# Replacements in a nanobody against a Daldinia SET domain protein

A helix-borne tryptophan, with arginines nearby, marked the site studied on a SET domain-containing protein from Daldinia. All structures and binding changes here were computed, not measured.

Target: MDSAELKMIGCLRVGRTLDNKGFGLFVTANIPANTVISCEEATMYASRELRSPDIQVRINTFCDLYSASSQADRCRLNDHACNLEHFTASKEYYENFENWYVNYLTRQGTYDPDIPREEKVLKLIKSWSTFWTNCASSNDGETGLWSTFARANHSCRPNTLWRYVGKSPYIAQIVTMQDLPAGTEVTVSYSDLKNADLEKRRRTLQGWGFLCKCERCAEDELAQLNKPDPHRRPKTA

Starting nanobody: QVQLVESGGGLVQAGGSLRLSCAASGSIFNIPDMGWYRQAPGKQRELVAAITRGGGTNYADSVKGRFTLSRDNAKNTVYLQMNSLKPEDTAVYYCNVIAFETYWGQGTQVTVSS

Numbering runs sequentially along each chain, not by an antibody convention. Every replacement was in the nanobody.

## Mutant 1

Lysine went in place of Pro32 (CDR1), which had no steady contact, and isoleucine in place of Arg53 (CDR2), which lay against target Trp208. Per the model, the pair probably impaired recognition. No reliable pose emerged, and neither replacement could be singled out. The start remained the working design.

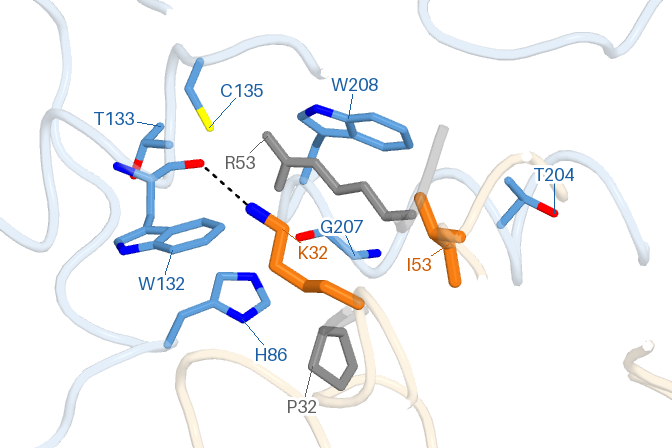
Isoleucine for Arg53 and lysine for Pro32 near target Trp132 and Trp208, with old side chains gray, new ones orange and target residues blue. The close-ups each come from a single predicted structure, whose polar contacts are dashed; only those that persist from model to model count as bonds in the text.

## Mutant 2

Histidine went in place of Gly56 (CDR2), which had no lasting contact. This seemed to help predicted binding and became the working design. His56 found no steady partner either, but the pose shifted: binder Asn30 gained a backbone hydrogen bond with target Gly207, and binder Arg53 approached the like-charged target Arg51. The benefit was presumably indirect.

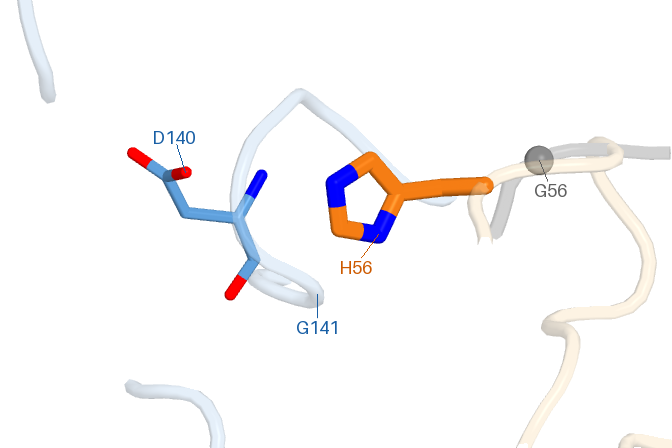
Histidine for Gly56, with target Asp140 and Gly141.

## Mutant 3

Valine replaced Gly54 (CDR2), which grazed target Ser137, and tyrosine replaced Ile98 (CDR3), which rested on target Arg58 and Trp132. Together they were a large setback for modelled binding and were dropped. With no dependable pose, crowding at either position was only a guess.

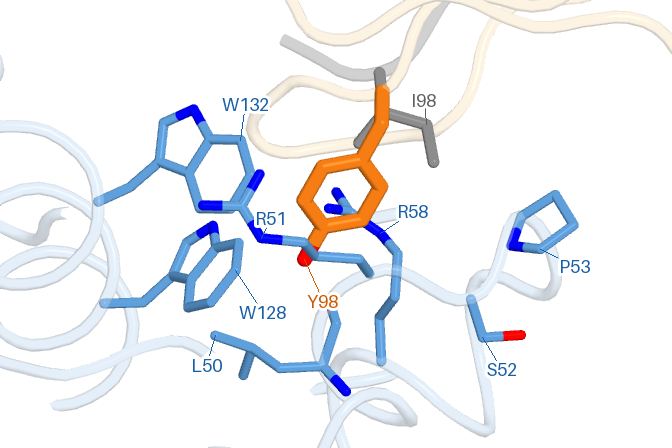
Tyrosine for Ile98, laid onto the earlier pose, with target Arg58 and Trp132.

## Mutant 4

Isoleucine replaced Phe29 (CDR1), which brushed target Asn83 and Gly207 through Gly209, and glycine replaced Ile98, the neighbor of target Arg58 and Trp132. Predicted affinity worsened sharply, and both were discarded. Placement was uncertain. Glycine removed a nonpolar side chain, a plausible cost, though inseparable from the other replacement.

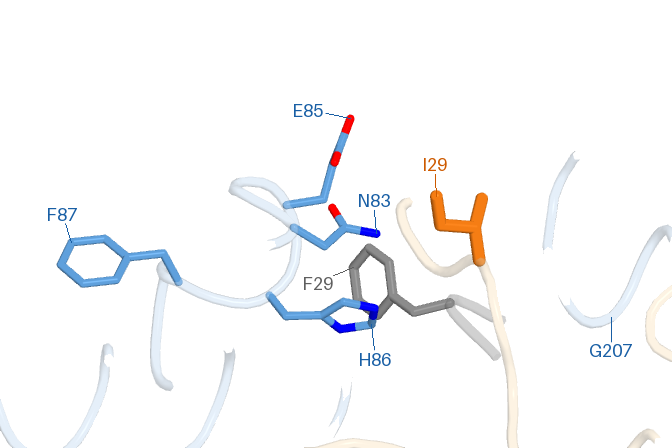
Isoleucine for Phe29, with target Asn83, His86 and Gly207.

## Mutant 5

Histidine alone went in place of Ile98, beside target Arg58 and Trp132. Per the model, it probably impaired recognition severely, so isoleucine stayed. No credible pose formed. A polar ring may fit poorly between an arginine's hydrocarbon stem and a tryptophan.

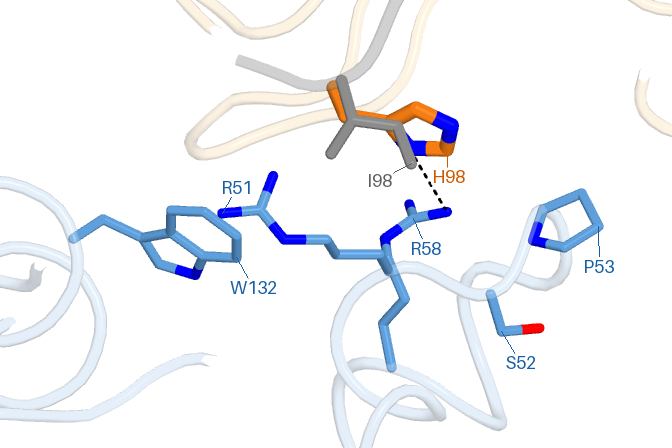
Histidine for Ile98, with target Arg58 and Trp132.

## Mutant 6

Tryptophan went in place of Gly54, which skimmed target Ser137. It seemed to hurt predicted binding and was not kept. The ring reached target Arg51, Cys135, Ala136, Ser137 and Trp208, but binder Thr52 lost its hydrogen bond to Ser137. Added bulk may have displaced the loop.

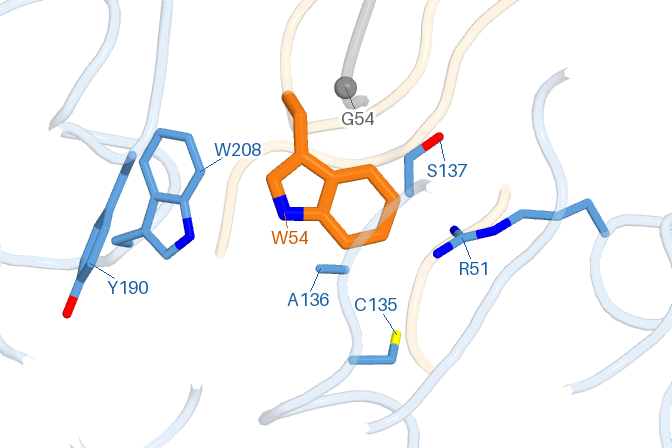
Tryptophan for Gly54, with target Arg51, Ser137 and Trp208.

## Mutant 7

Phenylalanine went in place of Pro32, which held no steady contact. In this binder, it was a major setback for computed binding and was set aside. No trustworthy pose resulted, so contacts offered no explanation.

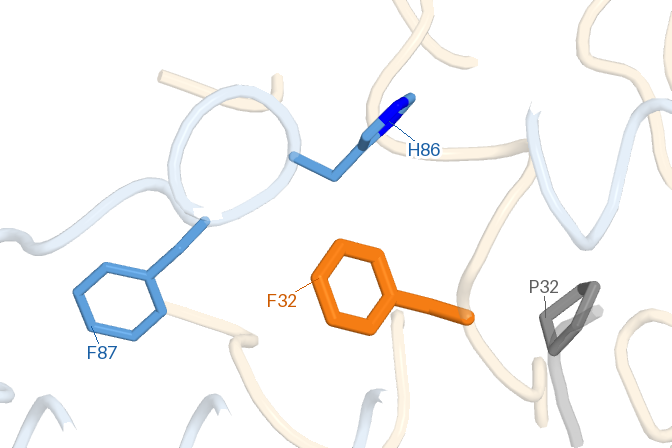
Phenylalanine for Pro32, with target His86 and Phe87.

## Mutant 8

Tyrosine alone replaced Ile98, which leaned on target Arg58 and Trp132. Predicted affinity fell steeply, and the working design stood. The complex could not be placed reliably. This replacement could by itself have accounted for mutant 3, and, like histidine, suggested that rings suited this spot poorly.

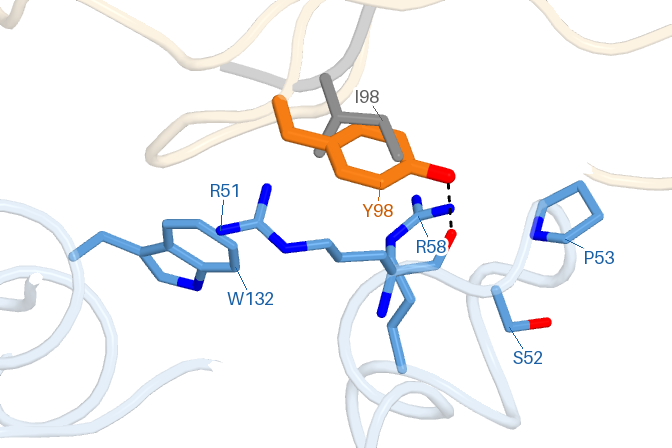
Tyrosine for Ile98, with target Pro53, Arg58 and Trp132.

## Mutant 9

Arginine replaced Ile31 (CDR1), which touched target Trp208. Glutamine replaced Glu101 (CDR3), which hydrogen-bonded to target Ser90 and lay against Tyr93. Per the model, the pair probably impaired recognition greatly, and it was dropped. No pose was convincing. Both replacements made the binder more positive, perhaps unwelcome at an arginine-rich site.

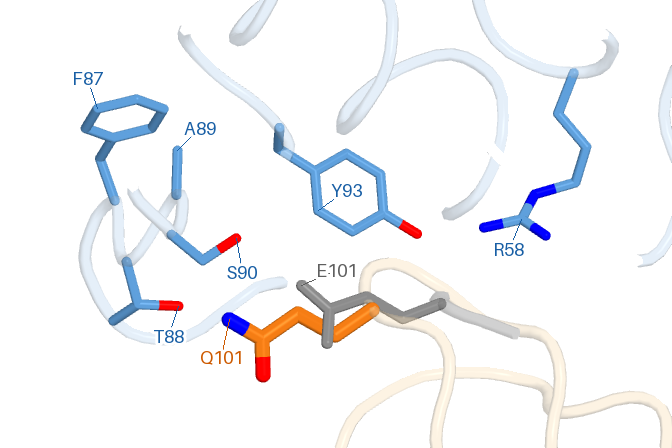
Glutamine for Glu101, with target Ser90 and Tyr93.

## Mutant 10

Lysine went in place of Asn30 (CDR1), whose backbone hydrogen-bonded to target Gly207. It seemed to hurt modelled binding, so asparagine stayed. Lys30 only grazed Gly207 and nearby target residues, including Glu85. Binder Asn58 gained a hydrogen bond to target Arg48, and CDR3 picked up target Pro53 and Ile55. However, binder Ile98 left target Trp132 and binder Ala74 left target Arg203, losses that may have outweighed the gains.

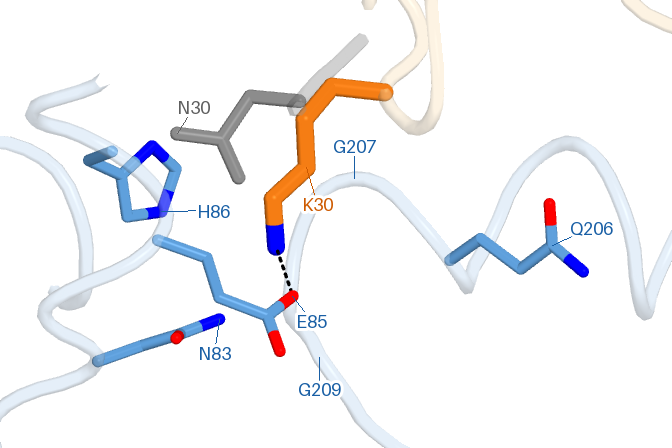
Lysine for Asn30, with the old binder laid onto the new pose, near target Glu85 and Gly207.

## Mutant 11

Proline replaced Phe29, in light contact around target Gly207, and glutamine replaced His56, which lacked a steady partner. The pair was a large setback for predicted binding and was discarded. No firm pose remained. Proline may have distorted CDR1, or glutamine may have undone histidine's benefit.

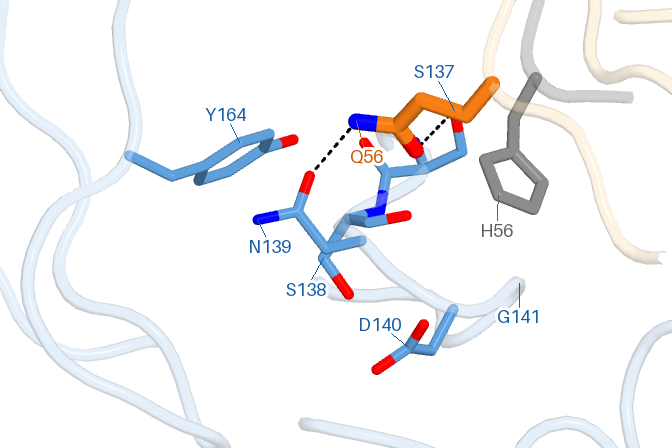
Glutamine for His56, with target Asn139 and Asp140.

## Mutant 12

Serine replaced Asp33 (CDR1), the salt-bridge partner of target Arg51. Alanine replaced Phe100 (CDR3), which lay against target Phe87 and Ser129 and hydrogen-bonded through its backbone to Arg58. Computed affinity worsened greatly, and neither was kept. The pose became unreliable, plausibly from losing the charge pair, the aromatic packing or both.

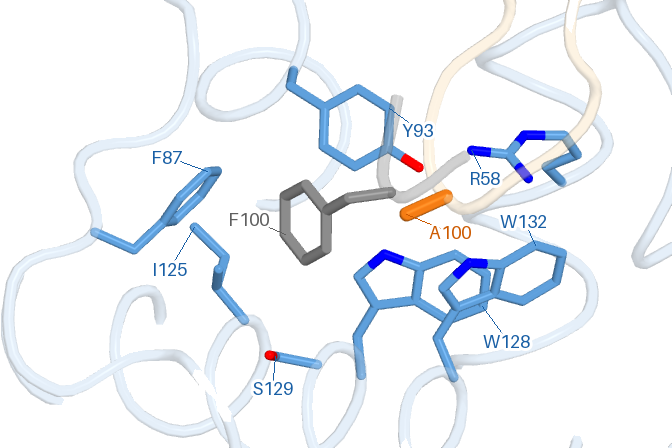
Alanine for Phe100, laid onto the earlier pose, with target Phe87, Ser129 and Trp132.

## Mutant 13

Isoleucine alone replaced Arg53, which sat near target Arg51, rested on Trp132 and hydrogen-bonded to that tryptophan's backbone. Per the model, it probably impaired recognition severely, so arginine stayed. As in mutant 1, no reliable pose emerged. Arginine's reach and hydrogen bonding apparently mattered more than the charge repulsion.

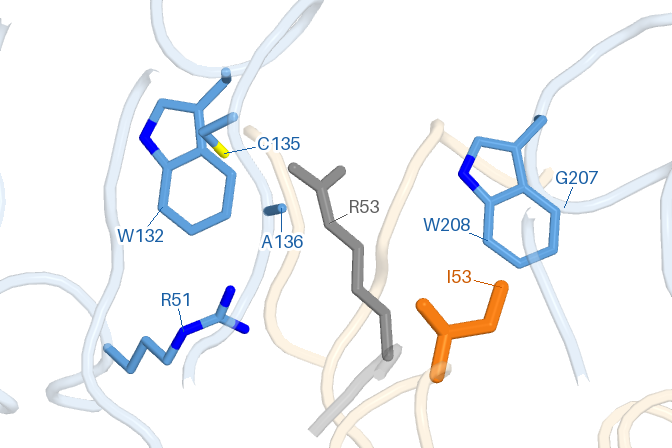
Isoleucine for Arg53, with target Arg51, Trp132 and Trp208.

## Mutant 14

Phenylalanine replaced Pro32, still without steady contact, and tyrosine replaced Asn96 (CDR3), which grazed target Pro53. The pair seemed to help predicted binding greatly and became the working design. Phe32 settled on target Trp132 and Cys135, and Tyr96 on Pro53. Binder Arg53 moved against target Gly207 and Trp208, hydrogen-bonding to the glycine's backbone, while binder Asn30 and Ile31 let go of those residues.

Phenylalanine alone had fared badly, so tyrosine was needed for this gain, perhaps steadying a pose that accommodated both rings. Whether tyrosine sufficed was untested.

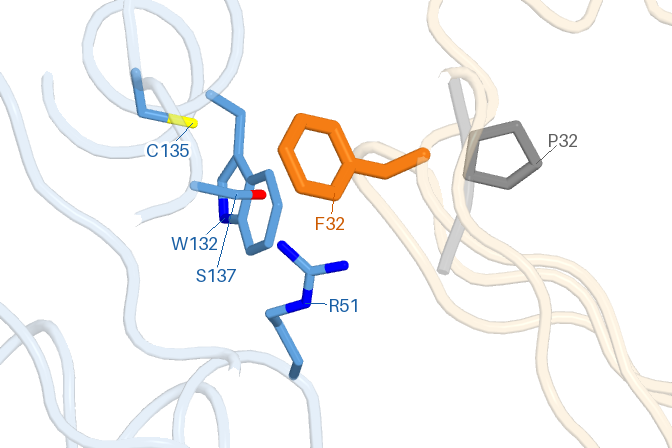
Phenylalanine for Pro32, with target Trp132 and Cys135.

## Mutant 15

Leucine went in place of Ile98, which now rested on target Pro53. It was an improvement for modelled binding and was kept. Leu98 nestled against target Arg51, Arg58 and Trp132. Binder Tyr96 gained a hydrogen bond to the backbone of target Ser52, and binder Phe100 met target Ser129. Binder Thr102 left Pro53 and traded its hydrogen bond to target Arg58 for packing. Branching farther from the backbone probably let leucine fit better while staying aliphatic.

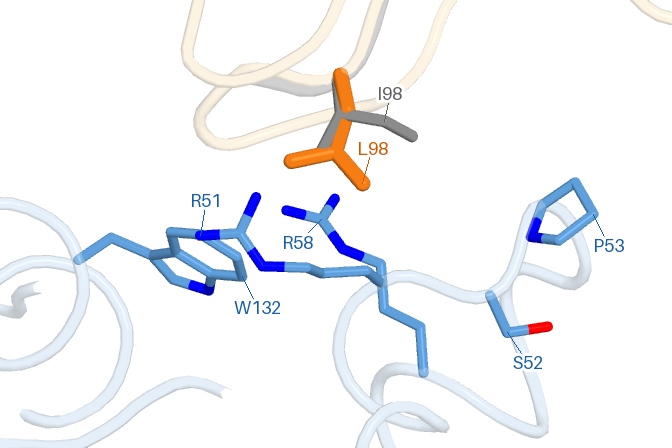
Leucine for Ile98, with target Arg51, Arg58 and Trp132.

## What the target favored

Mutant 15 was the best design, carrying Phe32, His56, Tyr96 and Leu98, with predicted binding far better than the start's.

Final nanobody: QVQLVESGGGLVQAGGSLRLSCAASGSIFNIFDMGWYRQAPGKQRELVAAITRGGHTNYADSVKGRFTLSRDNAKNTVYLQMNSLKPEDTAVYYCYVLAFETYWGQGTQVTVSS

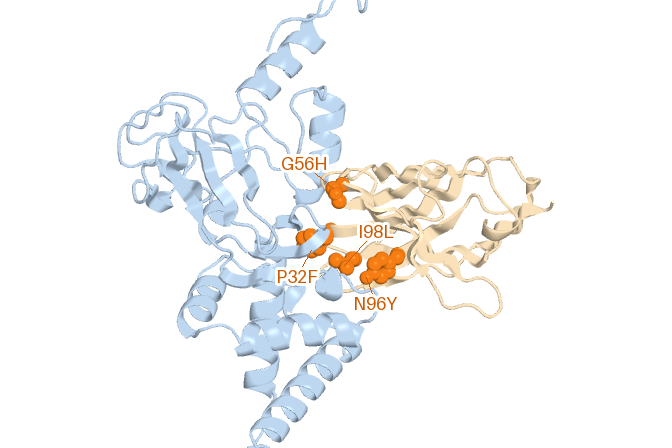
The final complex, target pale blue and binder pale orange, with side chains differing from the start as orange spheres.

The predictions favored nonpolar cover for target Trp132: leucine at binder position 98, phenylalanine at 100, and phenylalanine at 32 when accompanied by Tyr96, which lay on target Pro53. They also favored Arg53 reaching target Gly207 and Trp208, a small residue at 54, and histidine at 56, for reasons the contacts left unclear. Binder Asp33 paired with target Arg51 and binder Glu101 with target Ser90; both acids looked worth keeping, though neither was replaced alone.

The predictions disfavored histidine or tyrosine at 98, isoleucine at 53, tryptophan at 54, lysine at 30, and Phe32 without Tyr96.